Binder design against ribosomal RNA large subunit methyltransferase H

Bacterial target sequence: MPIKICAVGYDKKDPLSQQAEDYLMRGGKRLGATIVPVAEAKRKKNQNDADHRQFEGEKLLAASERCYRIAMDARGKMFSSEQFASQLEKLQNQGQNIAFLIGGATGLSDDVKKTADLMLSLSPMTLPHRLALCFLSEQLYRCAEIWRGGPYHK

Starting minibinder sequence: SFDKIVKEIEKEEKNLKKDPKESQLKLLDIMDRGVKKAPENEVKDYYKGIIAVFQYDLKNDPDFAKRYYDMFKALIKSVKMYLKELEKELKAQ

Predicted complex (target, then binder):
């Protein structure tokens, strides 16, 4: 069952994005994680940050239909790497299709936060969205290493 | 010039394997100096935010430098690309 990472404003030319892809590749078929790019809202004269969040939120929700949605937010729950690996394995054993949702520069809409099944934090610091993508990808690779007893996690 | 900052980055990169934490802290300082000279816009704010996160985590997580060594190398490449584009635009004026 593949894991989706729905990321607003994905830039494949950014080396941080390329590093995120490398982590996911190293997670292998057991991890089965892919990045699903989501369009960033374009600046328009009649739109504010809330309008941008709503547009991007609708796209994030459309990309994650019928998924267990994990929204990335600095105020979400924090887990140890072991707890995170255990939580993901539990969800997979329940047959869930897991989708991580990473908002753009203006954050996540209220609709996304309301609809998410879990709010997850990787840091007490607010993370720029492409850095959040890279940190999440590293943690997912670490989960795969924990599951197989690999040397990466100590 | 931005080219001078890029050369400073490349010189300090040579120390990354030998002393990852100390070199990462020095590199973040060099990158911050270069980014501060950039025109005010969202791209500048993006890089300032990334540098701040790395500076915070290096000081507060004793395992950060080793754990995220490969990610830090990707940051170096990203910042060098940015500074080189800024230099190219400056010369085109």
């Amino acid at each position: 069952m593949p894991i989706k990472i729905c990321a607003v404003g994905y830039d494949k030319k950014d080396p941080l994005s390329q590093q995120a892809e490398d982590y996911l590749m190293r997670g292998g078929k057991r991890l089965g994680a892919t990045i699903v790019p989501v369009a960033e809202a374009k600046r328009k004269k009649n739109q504010n940050d809330a309008d941008h969040r709503q547009f991007e939120g609708e796209k994030l929700l459309a990309a994650s239909e019928r998924c267990y949605r994990i929204a990335m937010d600095a105020r979400g729950k924090m887990f140890s790497s072991e707890q995170f690996a255990s939580q993901l394995e539990k969800l997979q054993n329940q047959g869930q299709n897991i989708a991580f949702l990473i908002g753009g520069a203006t954050g996540l809409s209220d609709d996304v936060k309301k609809t998410a099944d879990l709010m997850l934090s990787l840091s007490p610091m607010t993370l720029p969205h492409r850095l959040a993508l890279c940190f999440l990808s590293e943690q997912l690779y670490r989960c795969a290493e924990i599951w197989r007893g690999g040397p990466y996690h100590k | 010039s931005f080219d001078k900052i890029v050369k400073e980055i490349e010189k300090e990169e040579k120390n990354l394997k030998k002393d990852p934490k100390e070199s990462q802290l020095k590199l973040l300082d060099i990158m911050d100096r270069g980014v501060k000279k950039a025109p005010e816009n969202e791209v500048k704010d993006y890089y300032k935010g990334i540098i701040a996160v790395f500076q915070y985590d290096l000081k507060n997580d004793p395992d950060f430098a080793k754990r995220y060594y490969d990610m830090f190398k990707a940051l170096i490449k990203s910042v060098k690309m940015y500074l080189k584009e800024l230099e190219k635009e400056l010369k085109a004026q």

All structures and effects described here come from computation, and none has been measured in the laboratory.

1. Problem: What does F64→V/A74→K do to the starting binder, the first parent? Solution: The modelled interaction gets much weaker. In the parent's helix 4, F64 rests on target F135, and A74 fits against target P15, L16 and Q19. The mutant has no reliable placement. A long, charged lysine may crowd the alanine's site, but either mutation could be responsible.

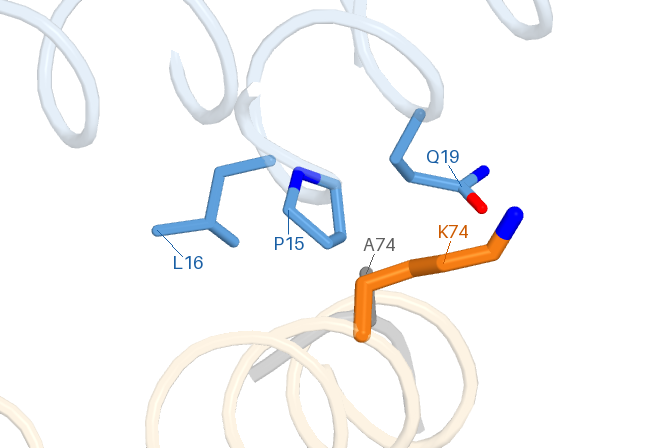
A74→K beside target P15, L16 and Q19, with the old side chain gray, the new one orange and target residues blue. Only one of the repeated predictions is pictured each time, with dashes for its possible hydrogen bonds; the text goes by what most predictions agree on, which may be fewer bonds.

2. Problem: How does the parent respond to Y46→I/S78→Q? Solution: The modelled interaction weakens sharply. Binder Y46, in helix 3, and S78, in helix 4, both hydrogen-bond to target D14. Y46 also lies against target P128 and R130, and S78 against P15. Isoleucine lacks a hydroxyl and glutamine is longer than serine, so both bonds may be disrupted, though the mutant's position is too uncertain to tell.

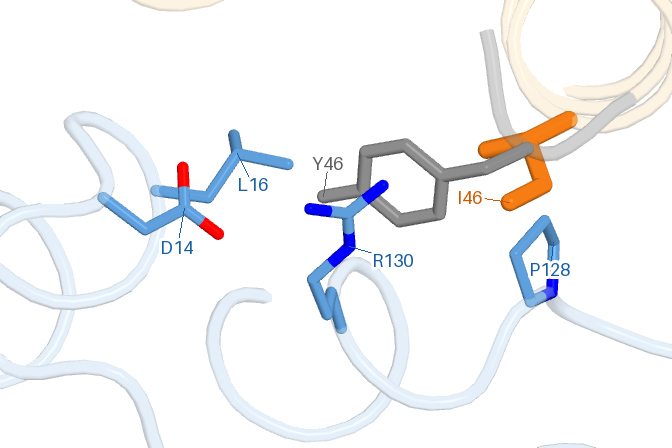
Y46→I with target D14, L16, P128 and R130.

3. Problem: What follows from M71→Y in helix 4? Solution: This mutation alone makes the modelled interaction far weaker. Binder M71 nestles against C134 and F135 on a target helix, whereas the mutant finds no convincing fit. The site probably accommodates a flexible methionine more easily than a broad, rigid ring.

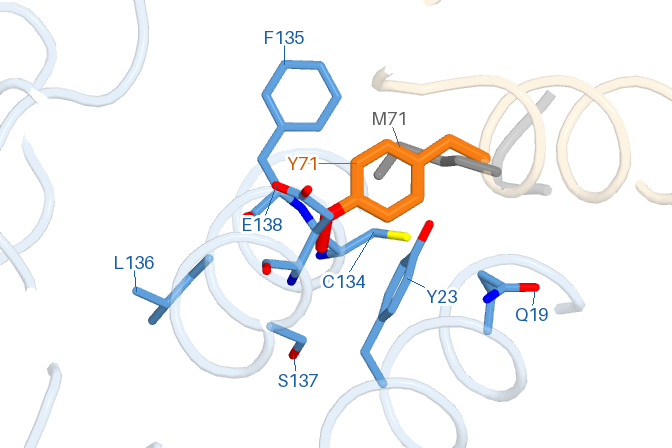
M71→Y among target Q19, Y23, C134, F135 and E138.

4. Problem: What is the effect of Y56→E/Y68→H? Solution: The modelled interaction gets much stronger, and this mutant becomes the parent. In binder helix 3, E56 touches target M125 as the tyrosine does. In helix 4, the smaller H68 stays against target E138 but gives up the tyrosine's contact with F135 and hydrogen bonds to E138 and Q139. Binder L75 now reaches target L16. Less bulk may let the helices settle better, but the contacts do not clearly explain the gain or assign it to one mutation.

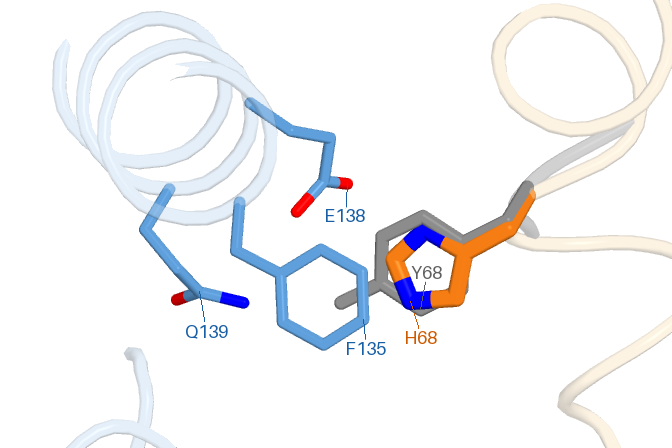
Y68→H near target F135, E138 and Q139.

5. Problem: How does L75→Y/K77→Y compare with the new parent? Solution: Its modelled interaction is far weaker. Binder L75 and K77, in helix 4, lie against target L16 and P15 respectively. With two tyrosines, the binder cannot be placed with confidence. One or both rings may be too bulky for this stretch of target helix.

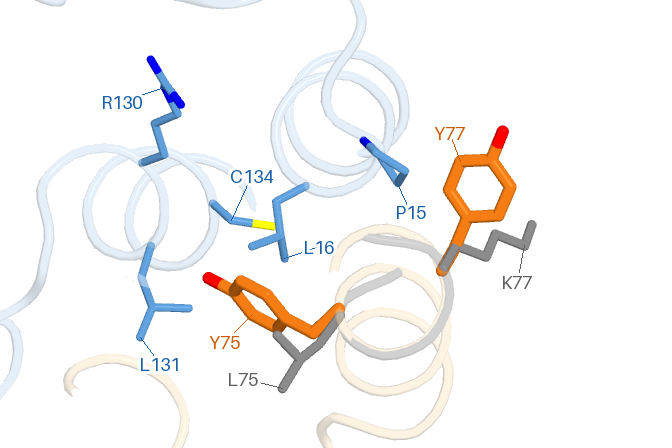
L75→Y/K77→Y laid onto the parent's pose, with target P15, L16, R130, L131 and C134.

6. Problem: What happens with E42→D/F64→L? Solution: The modelled interaction stays about the same, and the parent is kept. In binder helix 3, the shorter D42 preserves the salt bridge to target R43 and also leans against that residue. L64 loses the phenylalanine's contact with target F135. Binder M71 gains target Y23, while binder H68 and L75 slip from target E138 and L16. The ring at 64 seems dispensable here, though gains may offset losses.

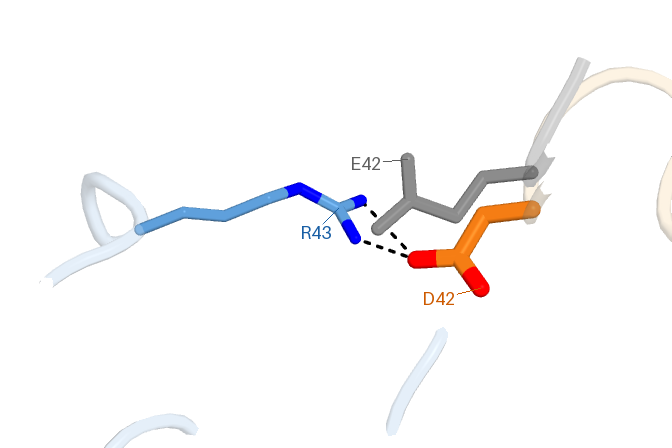
E42→D beside target R43.

7. Problem: What does I50→N/A74→L do? Solution: It greatly weakens the modelled interaction, leaving no dependable arrangement of the two proteins. Binder I50, in helix 3, covers the nonpolar target residues P128 and L131, probably a poor setting for asparagine. Leucine may also overfill the space that A74 occupies beside target P15, L16 and Q19. Both enlargements at 74 come with a second mutation, so crowding remains an inference.

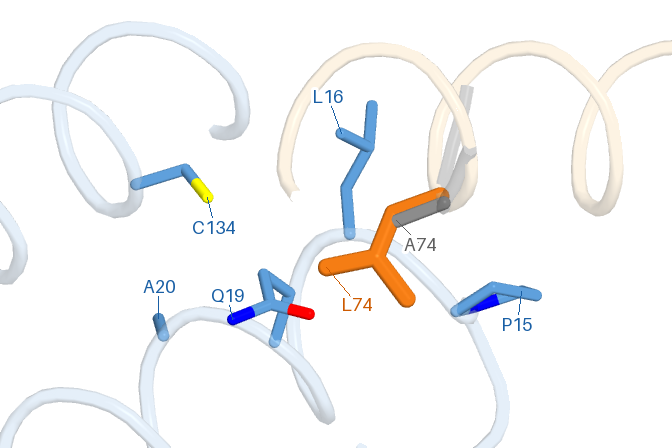
A74→L laid onto the parent's pose, with target P15, L16, Q19, A20 and C134.

8. Problem: How does the binder fare with E42→F/G49→P in helix 3? Solution: The modelled interaction becomes much weaker. Binder F42 forfeits the salt bridge to target R43 and finds no lasting partner. P49 presses on target P128, which glycine only grazes, while binder A74 loses target P15. Proline lacks the backbone NH used in helical hydrogen bonding, so distortion, the missing charge or both may be at work.

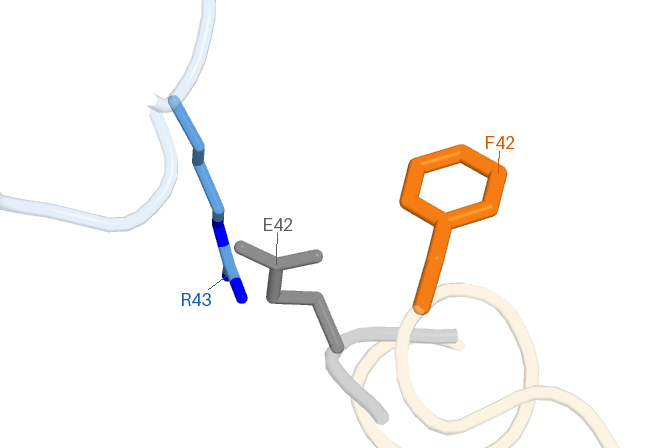
E42→F beside target R43.

9. Problem: What comes of Y46→E? Solution: The modelled interaction gets stronger, and the mutant takes over as parent. Binder E46 keeps the tyrosine's contacts with target P128 and R130, adding a salt bridge to R130 and hydrogen bonds to H129 and the R130 backbone. Binder Y47 now touches and hydrogen-bonds to target R130, and binder V53 reaches target F135. A carboxylate plausibly suits this spot, where a target helix begins and backbone NH groups tend to need partners.

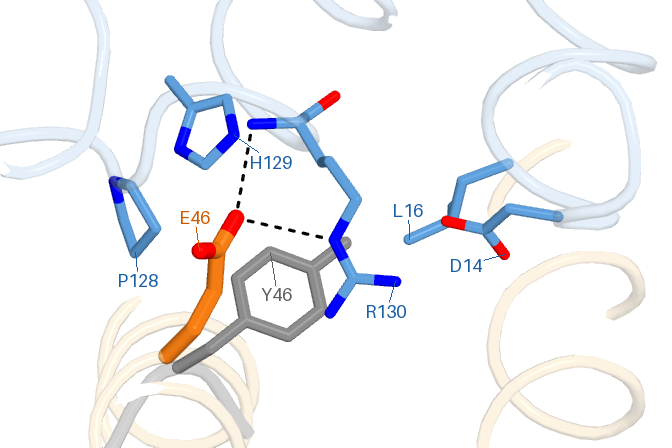
Y46→E with target D14, L16, P128, H129 and R130.

10. Problem: How does Y47→W/V53→L in helix 3 change things? Solution: The modelled interaction gets weaker. Binder W47 still touches target R130 but lacks the tyrosine's hydrogen bond to it. L53 retains target L127 and L131 while losing M125 and F135. Binder S78 gains a hydrogen bond to the backbone of target L16, apparently too little to compensate. The missing hydroxyl and a poorer fit at 53 are both candidate causes.

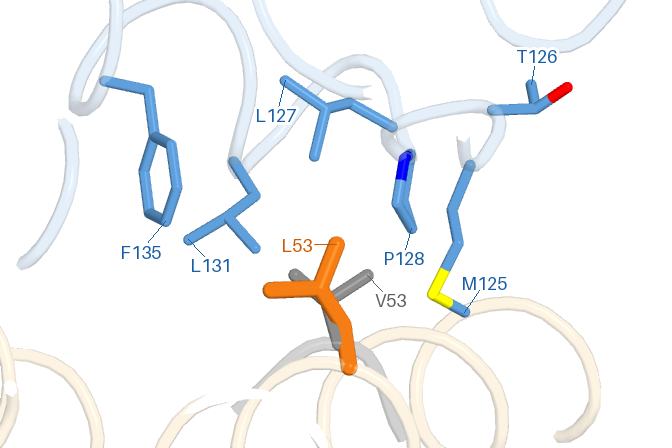
V53→L among target M125, L127, P128, L131 and F135.

11. Problem: What is the result of I50→M? Solution: The modelled interaction is essentially unchanged, so the parent stays. Binder M50 covers target P128 and L131 and extends to L16. Meanwhile, binder E46 loses its bond to the backbone of target R130, and binder V53 loses target F135. Either nonpolar side chain appears to serve this patch.

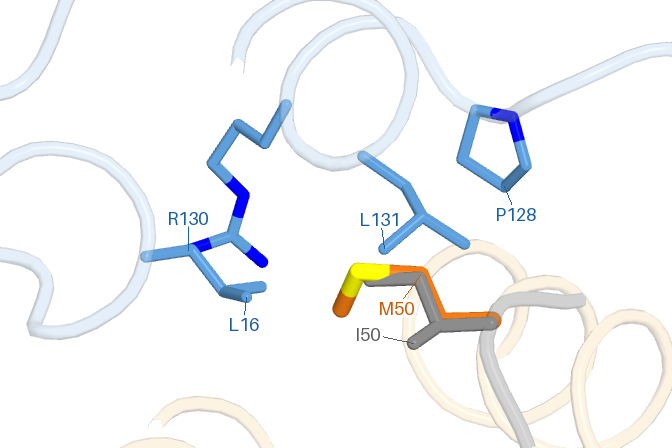
I50→M with target L16, P128, R130 and L131.

12. Problem: What does V43→D/E56→F in helix 3 bring about? Solution: The modelled interaction strengthens, making this mutant the parent. Binder D43 just brushes target R130, whereas valine has no consistent target contact. F56 adds target P124 to the contact with M125. Binder E46 now rests against target H129 and hydrogen-bonds to its backbone, although its salt bridge to R130 disappears, as does binder Y47's packing on R130. Extra negative charge near the arginine or wider nonpolar contact could help, but this mutant cannot separate them.

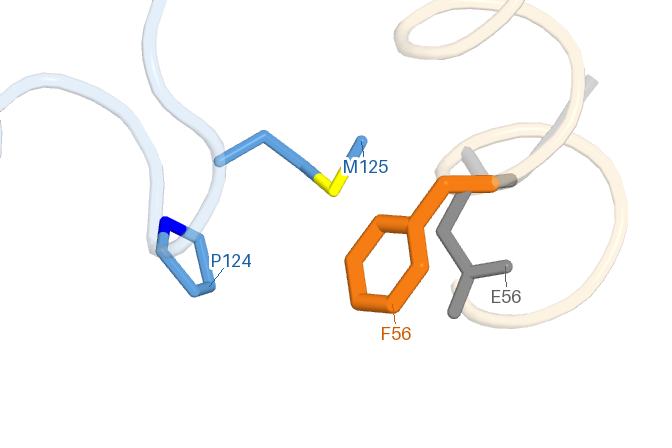
E56→F beside target P124 and M125.

13. Problem: How does V53→D/D70→L perform? Solution: The modelled interaction is much weaker. Binder D53 keeps target M125 and L131 but loses L127 and F135, and its charge is probably costly among these nonpolar residues. In helix 4, L70 trades the aspartate's salt bridge with target R26 for glancing contacts with Q19, Y23 and R26. Binder R67 and H68 also lose target R142 and E138. Either mutation may contribute.

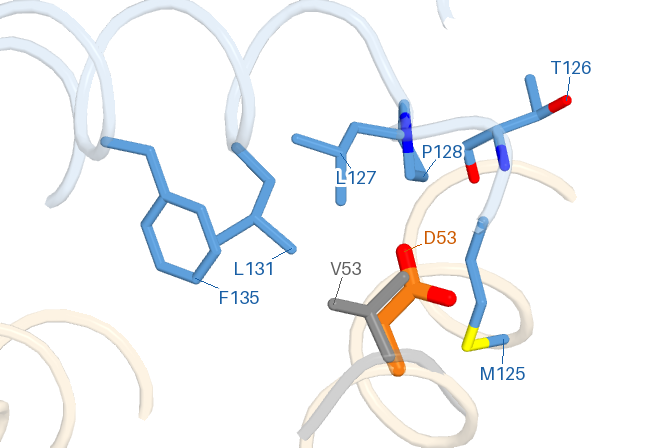
V53→D among target M125, L127, P128, L131 and F135.

14. Problem: What happens with S1→G/K77→E? Solution: There is little change in the modelled interaction, and the parent remains. The binder's first residue, in a loop, has no regular target contact in either form. Binder E77 lies against target P15 just as lysine does, suggesting that this contact depends on the side chain's carbons more than its charge.

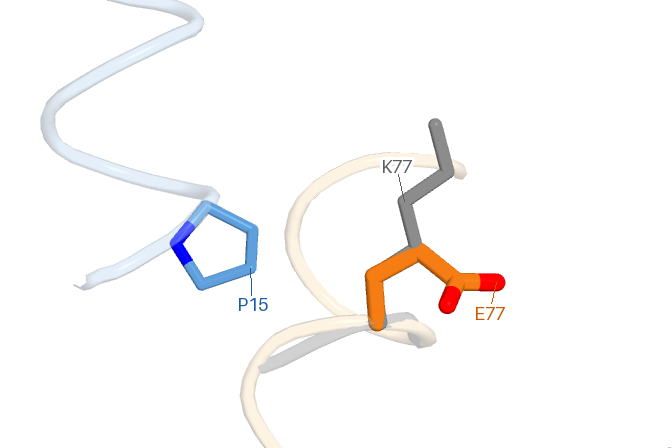
K77→E beside target P15.

15. Problem: What is the effect of F54→L/F56→A in helix 3? Solution: The modelled interaction holds roughly steady, and the parent is retained. Binder L54 still meets target L131, while A56 keeps target M125 and loses P124. Binder H68 gains target F135, and binder M71 shifts from target F135 and E138 to L16 and L131. Neither ring looks essential, perhaps because neighbouring side chains adjust.

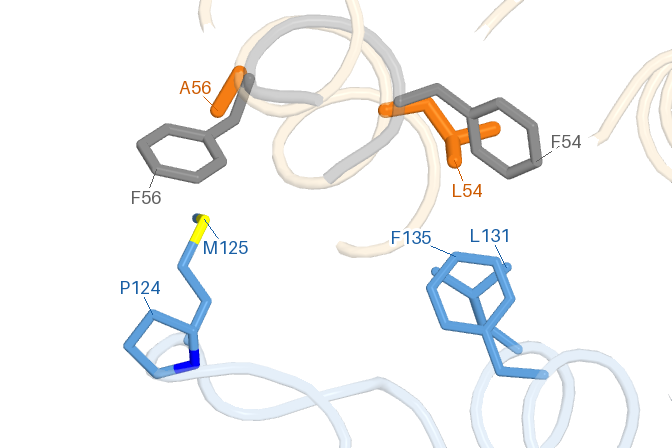
F54→L/F56→A with target P124, M125, L131 and F135.

16. Problem: How does E46→L/V53→I compare with the parent? Solution: The modelled interaction gets far weaker. Binder L46 still touches target P128 and R130 but loses H129, along with all of the glutamate's hydrogen bonds. I53 keeps target M125, L127 and L131 and exchanges F135 for P128. Given the gain from Y46→E alone, the lost polar bonds are a likely cause, though isoleucine may contribute.

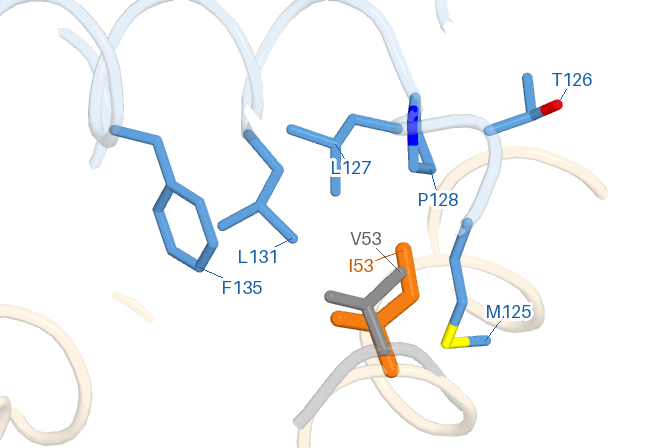
V53→I among target M125, L127, P128, L131 and F135.

17. Problem: What does F56→Y do? Solution: It leaves the modelled interaction about level, and the parent stands. Binder Y56 touches target M125 but not P124. The P124 contact therefore seems to matter little, hinting that the gain in mutant 12 may owe more to V43→D or to removing the charge at 56.

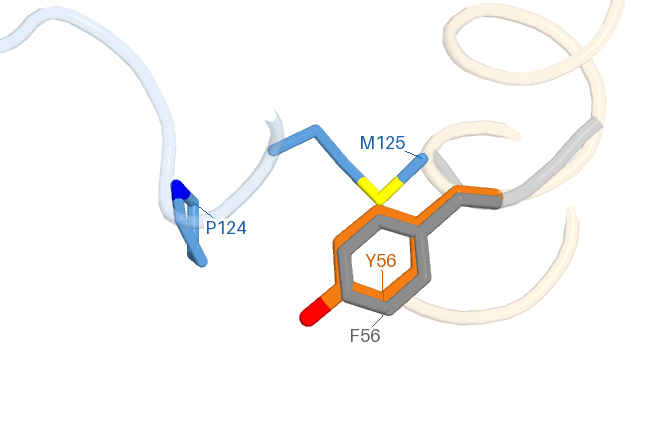
F56→Y beside target P124 and M125.

The best design overall is mutant 12, which differs from the start by V43→D/Y46→E/Y56→F/Y68→H. Its interface is confidently modelled, and its predicted interaction is much stronger than the starting binder's.

Final sequence: SFDKIVKEIEKEEKNLKKDPKESQLKLLDIMDRGVKKAPENEDKDEYKGIIAVFQFDLKNDPDFAKRHYDMFKALIKSVKMYLKELEKELKAQ

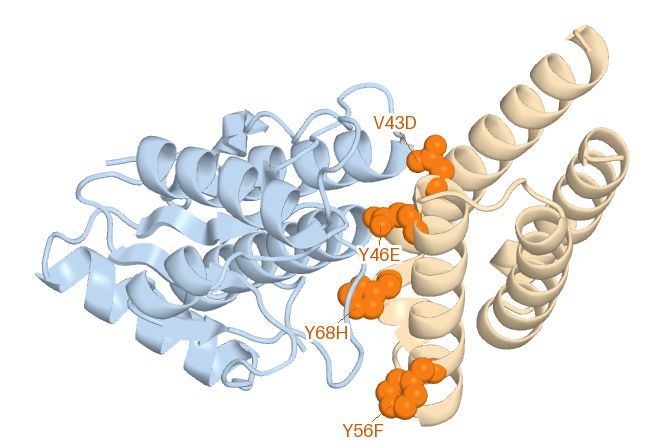
The final complex, with the target pale blue, the binder pale orange and side chains that differ from the start as orange spheres.

The predictions favor a nonpolar centre with well-placed acidic residues around it. On binder helix 3, they favor glutamate at 46, hydrogen-bonded to target H129 and R130. Isoleucine or methionine suits 50, and valine at 53 fits target M125, L127, L131 and F135. On helix 4, they favor methionine over tyrosine at 71, against target Y23, C134, F135 and E138. Binder A74, L75 and S78 meet the target stretch from D14 to Q19, where small side chains at 74 and 78 appear preferable.

Evidence from paired mutations supports acids at binder 42 and 70, facing target R43 and R26, along with D43, Y47 and H68. Binder positions 54, 56, 64 and 77 tolerate some variation. The predictions argue against added bulk at 71 and, less certainly, at 74, 75 and 78. They also suggest avoiding polar residues at 50 and 53, larger side chains at 53, a nonpolar residue at 46 and proline within helix 3.